# Redesigning a nanobody against the RNA polymerase alpha C-terminal domain

The target is the C-terminal domain of the RNA polymerase alpha chain from Bacteroidota: MKTEESNSPFGKLGNPARRALANAGITSLLELSKLTEKEFLHFHGVGKSSVPIVKEKMKEKGLGFRE

The starting binder is a nanobody: QVQLQESGGGLVQPGGSLRLSCAASGFTLRKYIMYWVRQAPEKGLEWVSTILPRRDLAYYKDSVKGRFTVSRDNAKNTLYLQMNSLKPEDAAQYYCAKSNYSIDDDPDGDSEYDYRGQGTQVTVSS

A model of the two together, with the target as the first chain:
Amino acid sequence: MKTEESNSPFGKLGNPARRALANAGITSLLELSKLTEKEFLHFHGVGKSSVPIVKEKMKEKGLGFRE
Amino acid sequence: QVQLQESGGGLVQPGGSLRLSCAASGFTLRKYIMYWVRQAPEKGLEWVSTILPRRDLAYYKDSVKGRFTVSRDNAKNTLYLQMNSLKPEDAAQYYCAKSNYSIDDDPDGDSEYDYRGQGTQVTVSS
Repeated sequence: MKTEESNSPFGKLGNPARRALANAGITSLLELSKLTEKEFLHFHGVGKSSVPIVKEKMKEKGLGFRE
Repeated sequence: QVQLQESGGGLVQPGGSLRLSCAASGFTLRKYIMYWVRQAPEKGLEWVSTILPRRDLAYYKDSVKGRFTVSRDNAKNTLYLQMNSLKPEDAAQYYCAKSNYSIDDDPDGDSEYDYRGQGTQVTVSS
């Protein structure tokens, strides 16, 4: 059963950022790690507060934004 | 004013190929995240692919990975979708969509795809 508040691999992102990644087809931390931080911030609905949230989750998996 | 015009659709047999074009005016296509989305009869918009600004990093719906390739031609301000190994499930009206950079935009639903053209029809049948 799918929940509207389900934990995503991206951590506790607000709904605008979560929807932005979904709308772009980015559904995993591996896919997210292909972006630079600057490119991540280009997505509509992704604000600066989203950066430390996803960085922490990526670090847990040995990933990070592309340089 | 922002305008997008899709073209290149048509009728193909299963396994066939088409190349869709999306001519952009009123903005510099390379500076924006761009999407291809599609809509089959009686269904909502379905995301197909995304291409990032300034470089060719792209994301694809799982069912089209390896078959579809998105690209852009900056000199022509045009986005392309090369569709190979087409299946009946790929039949749809295809649209390109421009991202919206506004941080105050609607966070709900499919507003990210509101800046799109009239679409081009892809039909796959034997």

At the outset, the binder's CDR2 loop covers target Ile26, Leu35 and Phe43, a hydrophobic patch edged by Glu31 and Glu39. Binder Tyr35, Trp47 and Thr50 gather around target Ala24, while CDR3 reaches target Asn23, His42 and His44. Numbering is sequential along each chain and follows no antibody scheme.

All structures and outcomes here are computed rather than measured. Each variant is built on, and compared with, the best design so far, called the current lead.

## Pro107Asp

Binder Pro107, in CDR3, has no lasting contact with the target. Do you think Pro107Asp pushes predicted affinity up or down?

Prediction: Up, and this variant becomes the current lead. Aspartate makes no steady contact either, so direct contacts do not explain the gain.

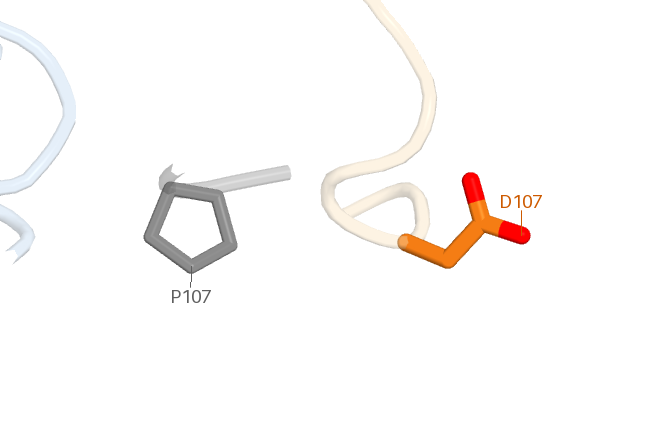
Pro107Asp, with the old side chain in gray and the new in orange; target residues, blue elsewhere, are too distant to draw. These views use one predicted model apiece and draw its polar contacts as dashes; the description keeps to bonds found in a majority of the models.

## Tyr59Glu

Binder Tyr59, in CDR2, rests against target Ile26, Glu31 and Leu35 and hydrogen-bonds to the Glu31 backbone. Would Tyr59Glu strengthen the modelled grip?

Prediction: No, it weakens it greatly, and no reliable pose emerges. Losing the ring and putting a negative charge beside target Glu31 probably both hurt.

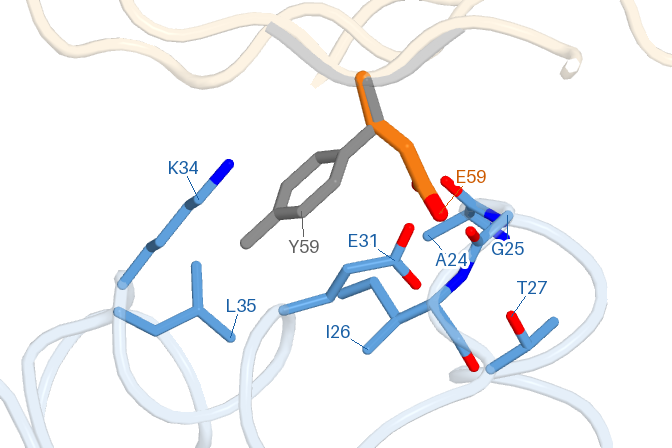
Tyr59Glu overlaid on the earlier pose, near target Ile26, Glu31 and Leu35.

## Leu52Tyr and Tyr101Thr

Binder Leu52, in CDR2, nestles against target Leu35, Glu39 and Phe43. Binder Tyr101, in CDR3, lies against target His42 and hydrogen-bonds to it. Is predicted binding worse or better with Leu52Tyr and Tyr101Thr?

Prediction: Much worse. The binder cannot be placed with confidence. Crowding at position 52 or loss of the ring at 101 could be responsible.

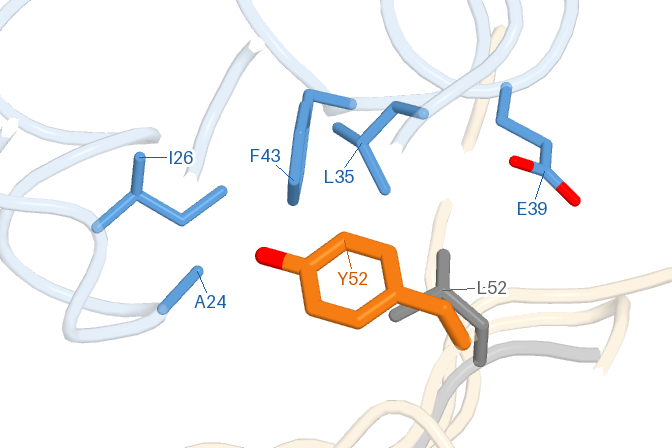
Leu52Tyr among target Leu35, Glu39 and Phe43.

## Leu52Asn and Tyr101Trp

The current lead still has Leu52 against target Leu35, Glu39 and Phe43, and its Tyr101 on target His42. Would you expect Leu52Asn with Tyr101Trp to move affinity up or down?

Prediction: Far down, with no dependable pose. Asparagine may be too polar for the patch, or tryptophan too bulky, but their effects cannot be separated.

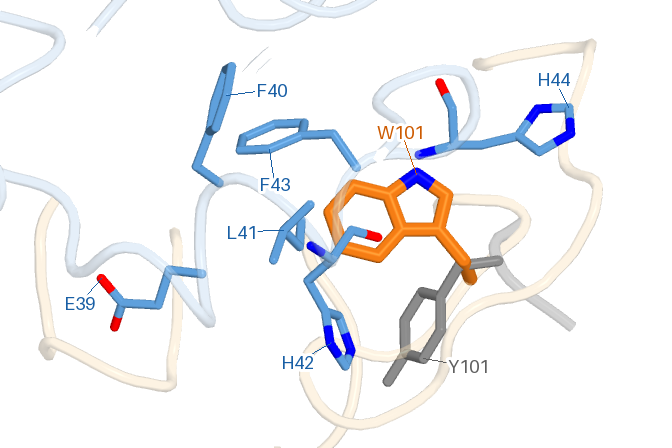
Tyr101Trp overlaid on the earlier pose, near target His42, Phe43 and His44.

## Pro53His and Ile103His

Binder Pro53, in CDR2, only grazes target Glu39 and His42, and binder Ile103, in CDR3, has no regular partner. Would Pro53His and Ile103His tighten the computed grip?

Prediction: Yes, and both replacements are carried forward. His53 settles against target Glu39 and His42, while binder His103 brushes target His44. The fuller contact suggests His53 contributes more, though the pairing leaves that open.

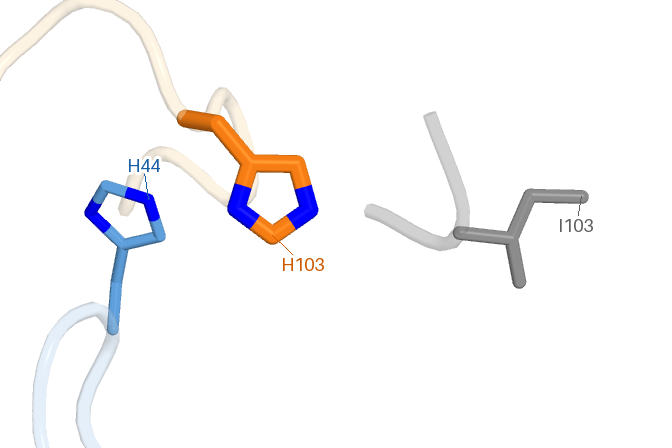
Ile103His beside target His44, with the old binder overlaid on the new pose.

## Leu52Phe

Binder Leu52 still meets target Leu35, Glu39 and Phe43. Is modelled binding worse or better with Leu52Phe alone?

Prediction: Far worse, and the pose becomes uncertain. Phenylalanine is also hydrophobic, so leucine's smaller, branched shape probably matters.

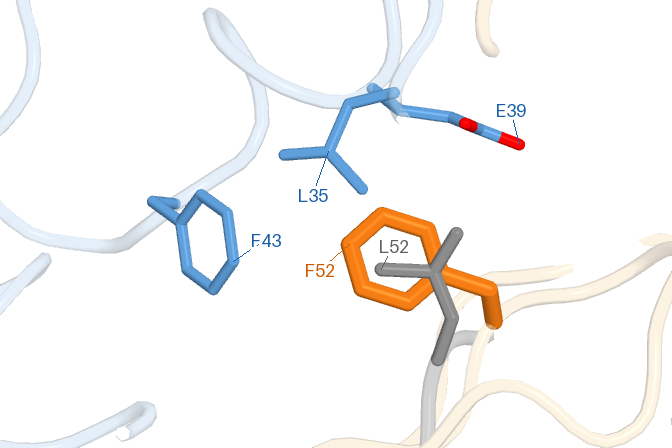
Leu52Phe beside target Leu35, Glu39 and Phe43.

## Asp105Trp

Binder Asp105, in CDR3, makes glancing contact with target His44. In your view, does Asp105Trp raise or lower predicted affinity?

Prediction: It raises it, and Trp105 joins the current lead. Its ring lies against target Pro16, and binder Tyr101 gains contact with target His44. Aromatic faces pair well with proline rings, which may explain the gain.

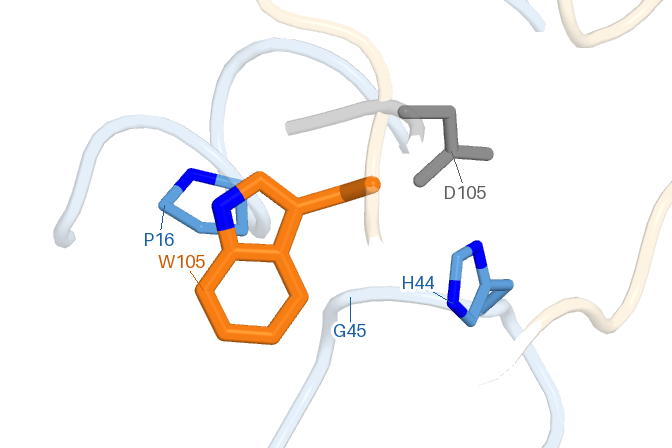
Asp105Trp with target Pro16, His44 and Gly45.

## Asp107Ile

In the current lead, the backbone of binder Asp107 hydrogen-bonds to target Arg19. Would Asp107Ile strengthen predicted binding?

Prediction: No, it weakens it sharply. The backbone bond survives, and binder Glu112 even gains a hydrogen bond to target His44, so the contacts leave the loss unexplained. A negative charge near Arg19 may be useful.

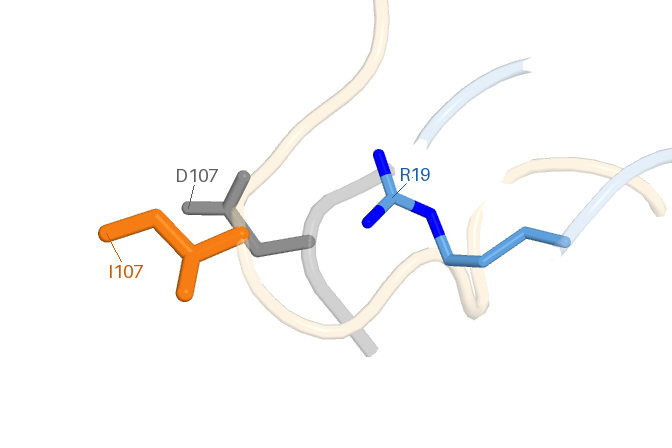
Asp107Ile beside target Arg19.

## Tyr101Ile

Binder Tyr101 now touches target His42 and His44, hydrogen-bonding to the former. Is computed binding worse or better with Tyr101Ile?

Prediction: Worse. Isoleucine only skims His44, and binder Gly109 loses its backbone hydrogen bond to target Asn23. The likely reason is that isoleucine lacks tyrosine's reach and hydroxyl.

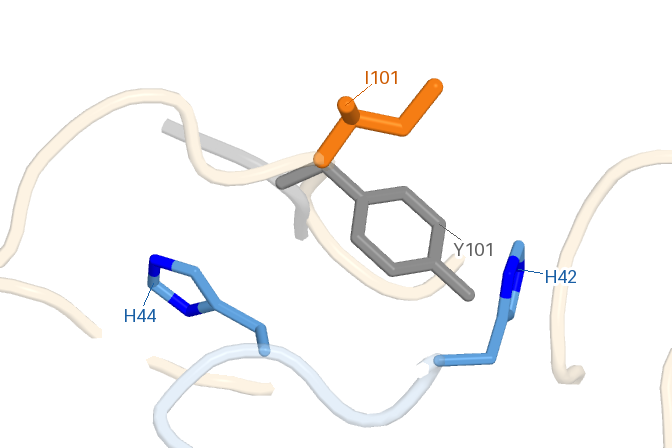
Tyr101Ile with target His42 and His44.

## Glu112Gln

Binder Glu112, in CDR3, leans on target Asn23. Which way would you expect Glu112Gln to push affinity?

Prediction: Steeply down, leaving no trustworthy pose. The two side chains are similar in size, so the charge may matter, although the Asn23 contact does not show why.

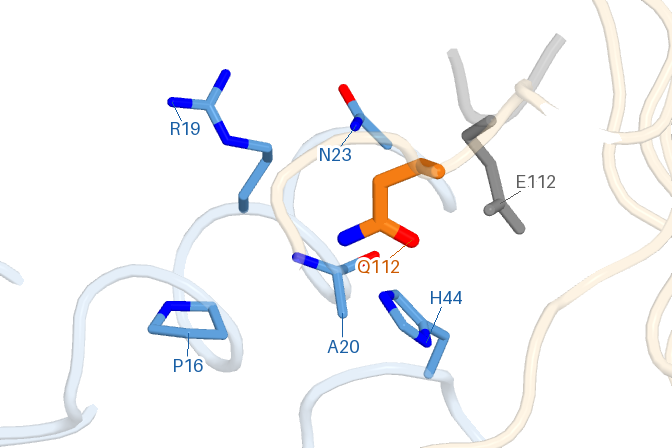
Glu112Gln near target Arg19, Asn23 and His44.

## His53Leu

Binder His53 sits against target Glu39 and His42. Would His53Leu give a firmer modelled hold?

Prediction: No, a far weaker one, with no convincing placement of the binder. These polar neighbours may suit a flat ring that can hydrogen-bond better than a hydrocarbon side chain.

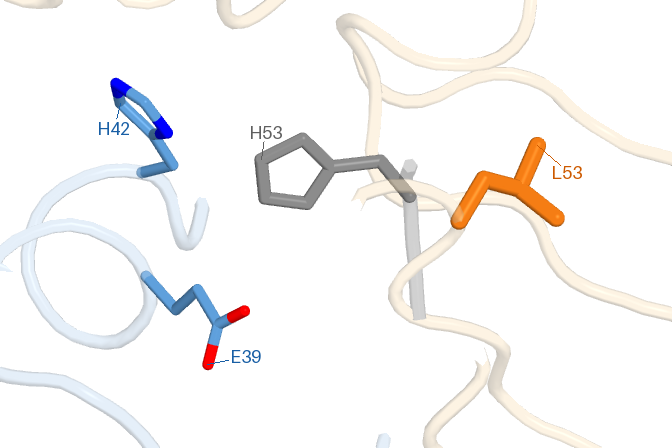
His53Leu beside target Glu39 and His42.

## Asp107Gly

Binder Asp107 uses its backbone to hydrogen-bond to target Arg19. Is predicted binding worse or better with Asp107Gly?

Prediction: Worse. Glycine scarcely reaches Arg19, and binder Tyr101 loses its contact with target His44. Aspartate outperforms proline, isoleucine and glycine here, perhaps through its charge or its effect on loop shape.

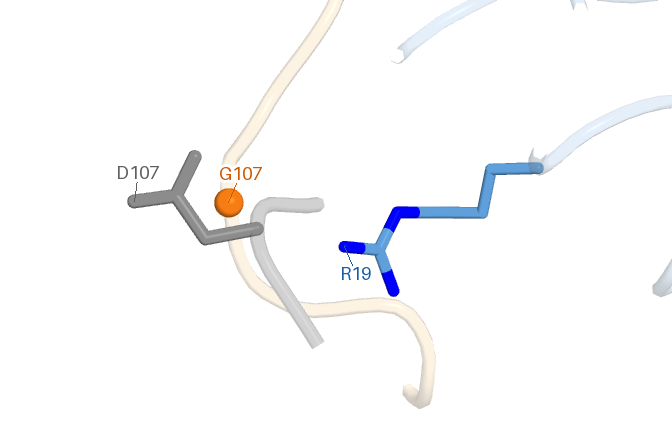
Asp107Gly beside target Arg19.

## Gly109Met

Binder Gly109, in CDR3, makes a backbone hydrogen bond to target Asn23. Do you suppose Gly109Met sends computed affinity up or down?

Prediction: Down. Methionine loses that bond and finds no stable contact in return. Glycine may permit a backbone bend that a larger residue resists.

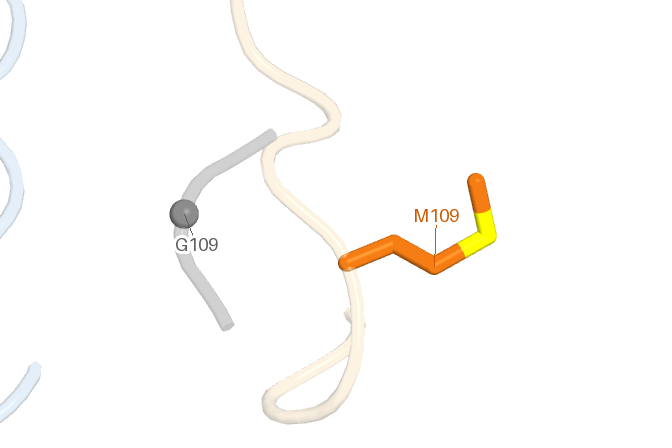
Gly109Met, with the old binder overlaid on the new pose and no target residue close enough to draw.

## Trp105Ser

Binder Trp105 covers target Pro16. Would Trp105Ser strengthen the predicted grip?

Prediction: No, it loosens it. Serine has no lasting contact, binder Tyr101 slips off target His44, and binder Gly109 loses its bond to target Asn23. The large ring may therefore help anchor the whole loop.

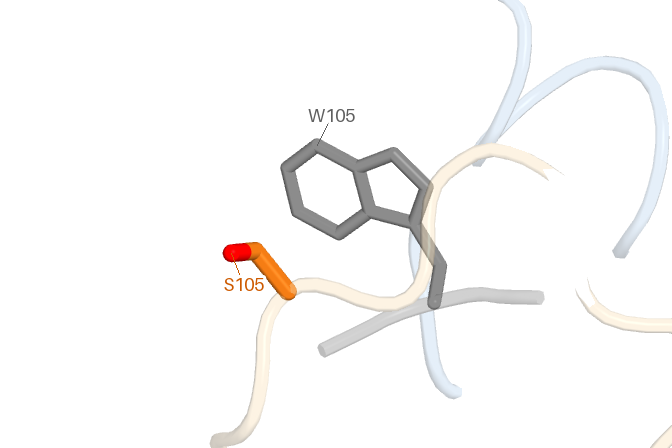
Trp105Ser, with the old binder overlaid on the new pose and no target residue within drawing range.

## Asp108Tyr

Binder Asp108, in CDR3, lightly touches target Arg19. Is modelled binding worse or better with Asp108Tyr?

Prediction: Worse. Tyrosine touches Arg19 just as lightly, and binder Arg55 comes up against target Arg66. Lost attraction to Arg19 or repulsion between Arg55 and Arg66 could contribute.

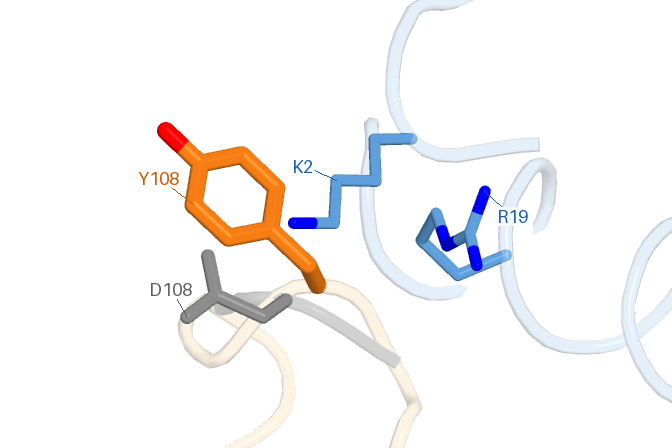
Asp108Tyr with target Lys2 and Arg19.

## Tyr59Ser

Binder Tyr59 now lies against target Ile26 and Glu31, still bonded to the Glu31 backbone. Would you expect Tyr59Ser to take affinity up or down?

Prediction: Far down, with no reliable pose. Serine keeps a hydroxyl yet, like glutamate, fares poorly, suggesting that the ring's surface and reach matter.

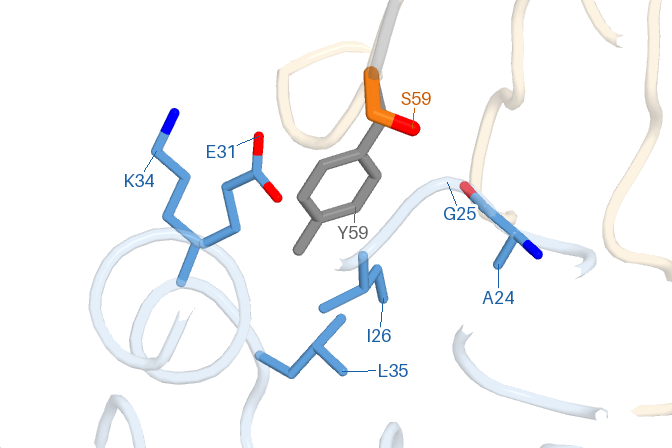
Tyr59Ser overlaid on the earlier pose, near target Ile26, Glu31 and Leu35.

## The final design

The best design overall carries Pro53His, Ile103His, Asp105Trp and Pro107Asp: QVQLQESGGGLVQPGGSLRLSCAASGFTLRKYIMYWVRQAPEKGLEWVSTILHRRDLAYYKDSVKGRFTVSRDNAKNTLYLQMNSLKPEDAAQYYCAKSNYSHDWDDDGDSEYDYRGQGTQVTVSS

It is predicted to bind far better than the starting nanobody, with moderate confidence in the modelled interface.

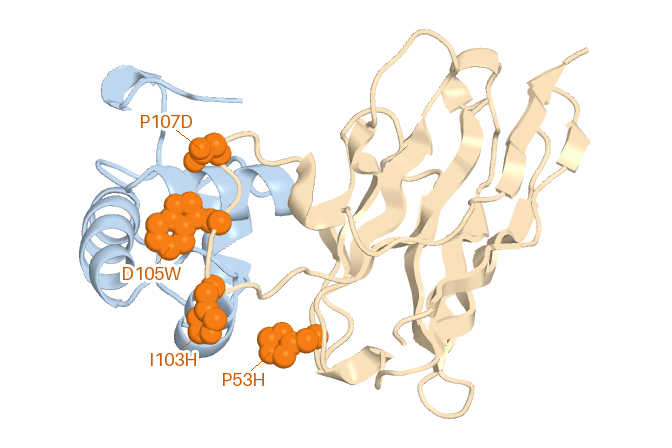
The final complex, with the target pale blue, the binder pale orange and the replaced side chains as orange spheres.

## What this target wants from a binder

In CDR2, the predictions favor a compact leucine at 52 against target Leu35 and Phe43, tyrosine at 59 against target Ile26 and Glu31, and histidine at 53 beside target Glu39 and His42. The contacts around target Ala24 persist but are untested, as are the salt bridges from binder Arg55 and Lys65 to target Glu39 and Glu31, respectively.

In CDR3, they favor aromatic side chains at 101 and 105: tyrosine on target His42 and His44, and tryptophan on target Pro16. They also favor acidic residues at binder positions 107, 108 and 112 and glycine at 109, near target Arg19 and Asn23. The separate value of binder His103 is unknown.

The predictions argue against an aromatic ring at 52, removing the rings at 53, 59, 101 or 105, enlarging Gly109, or neutralizing those acidic residues, even where their direct contacts look minor.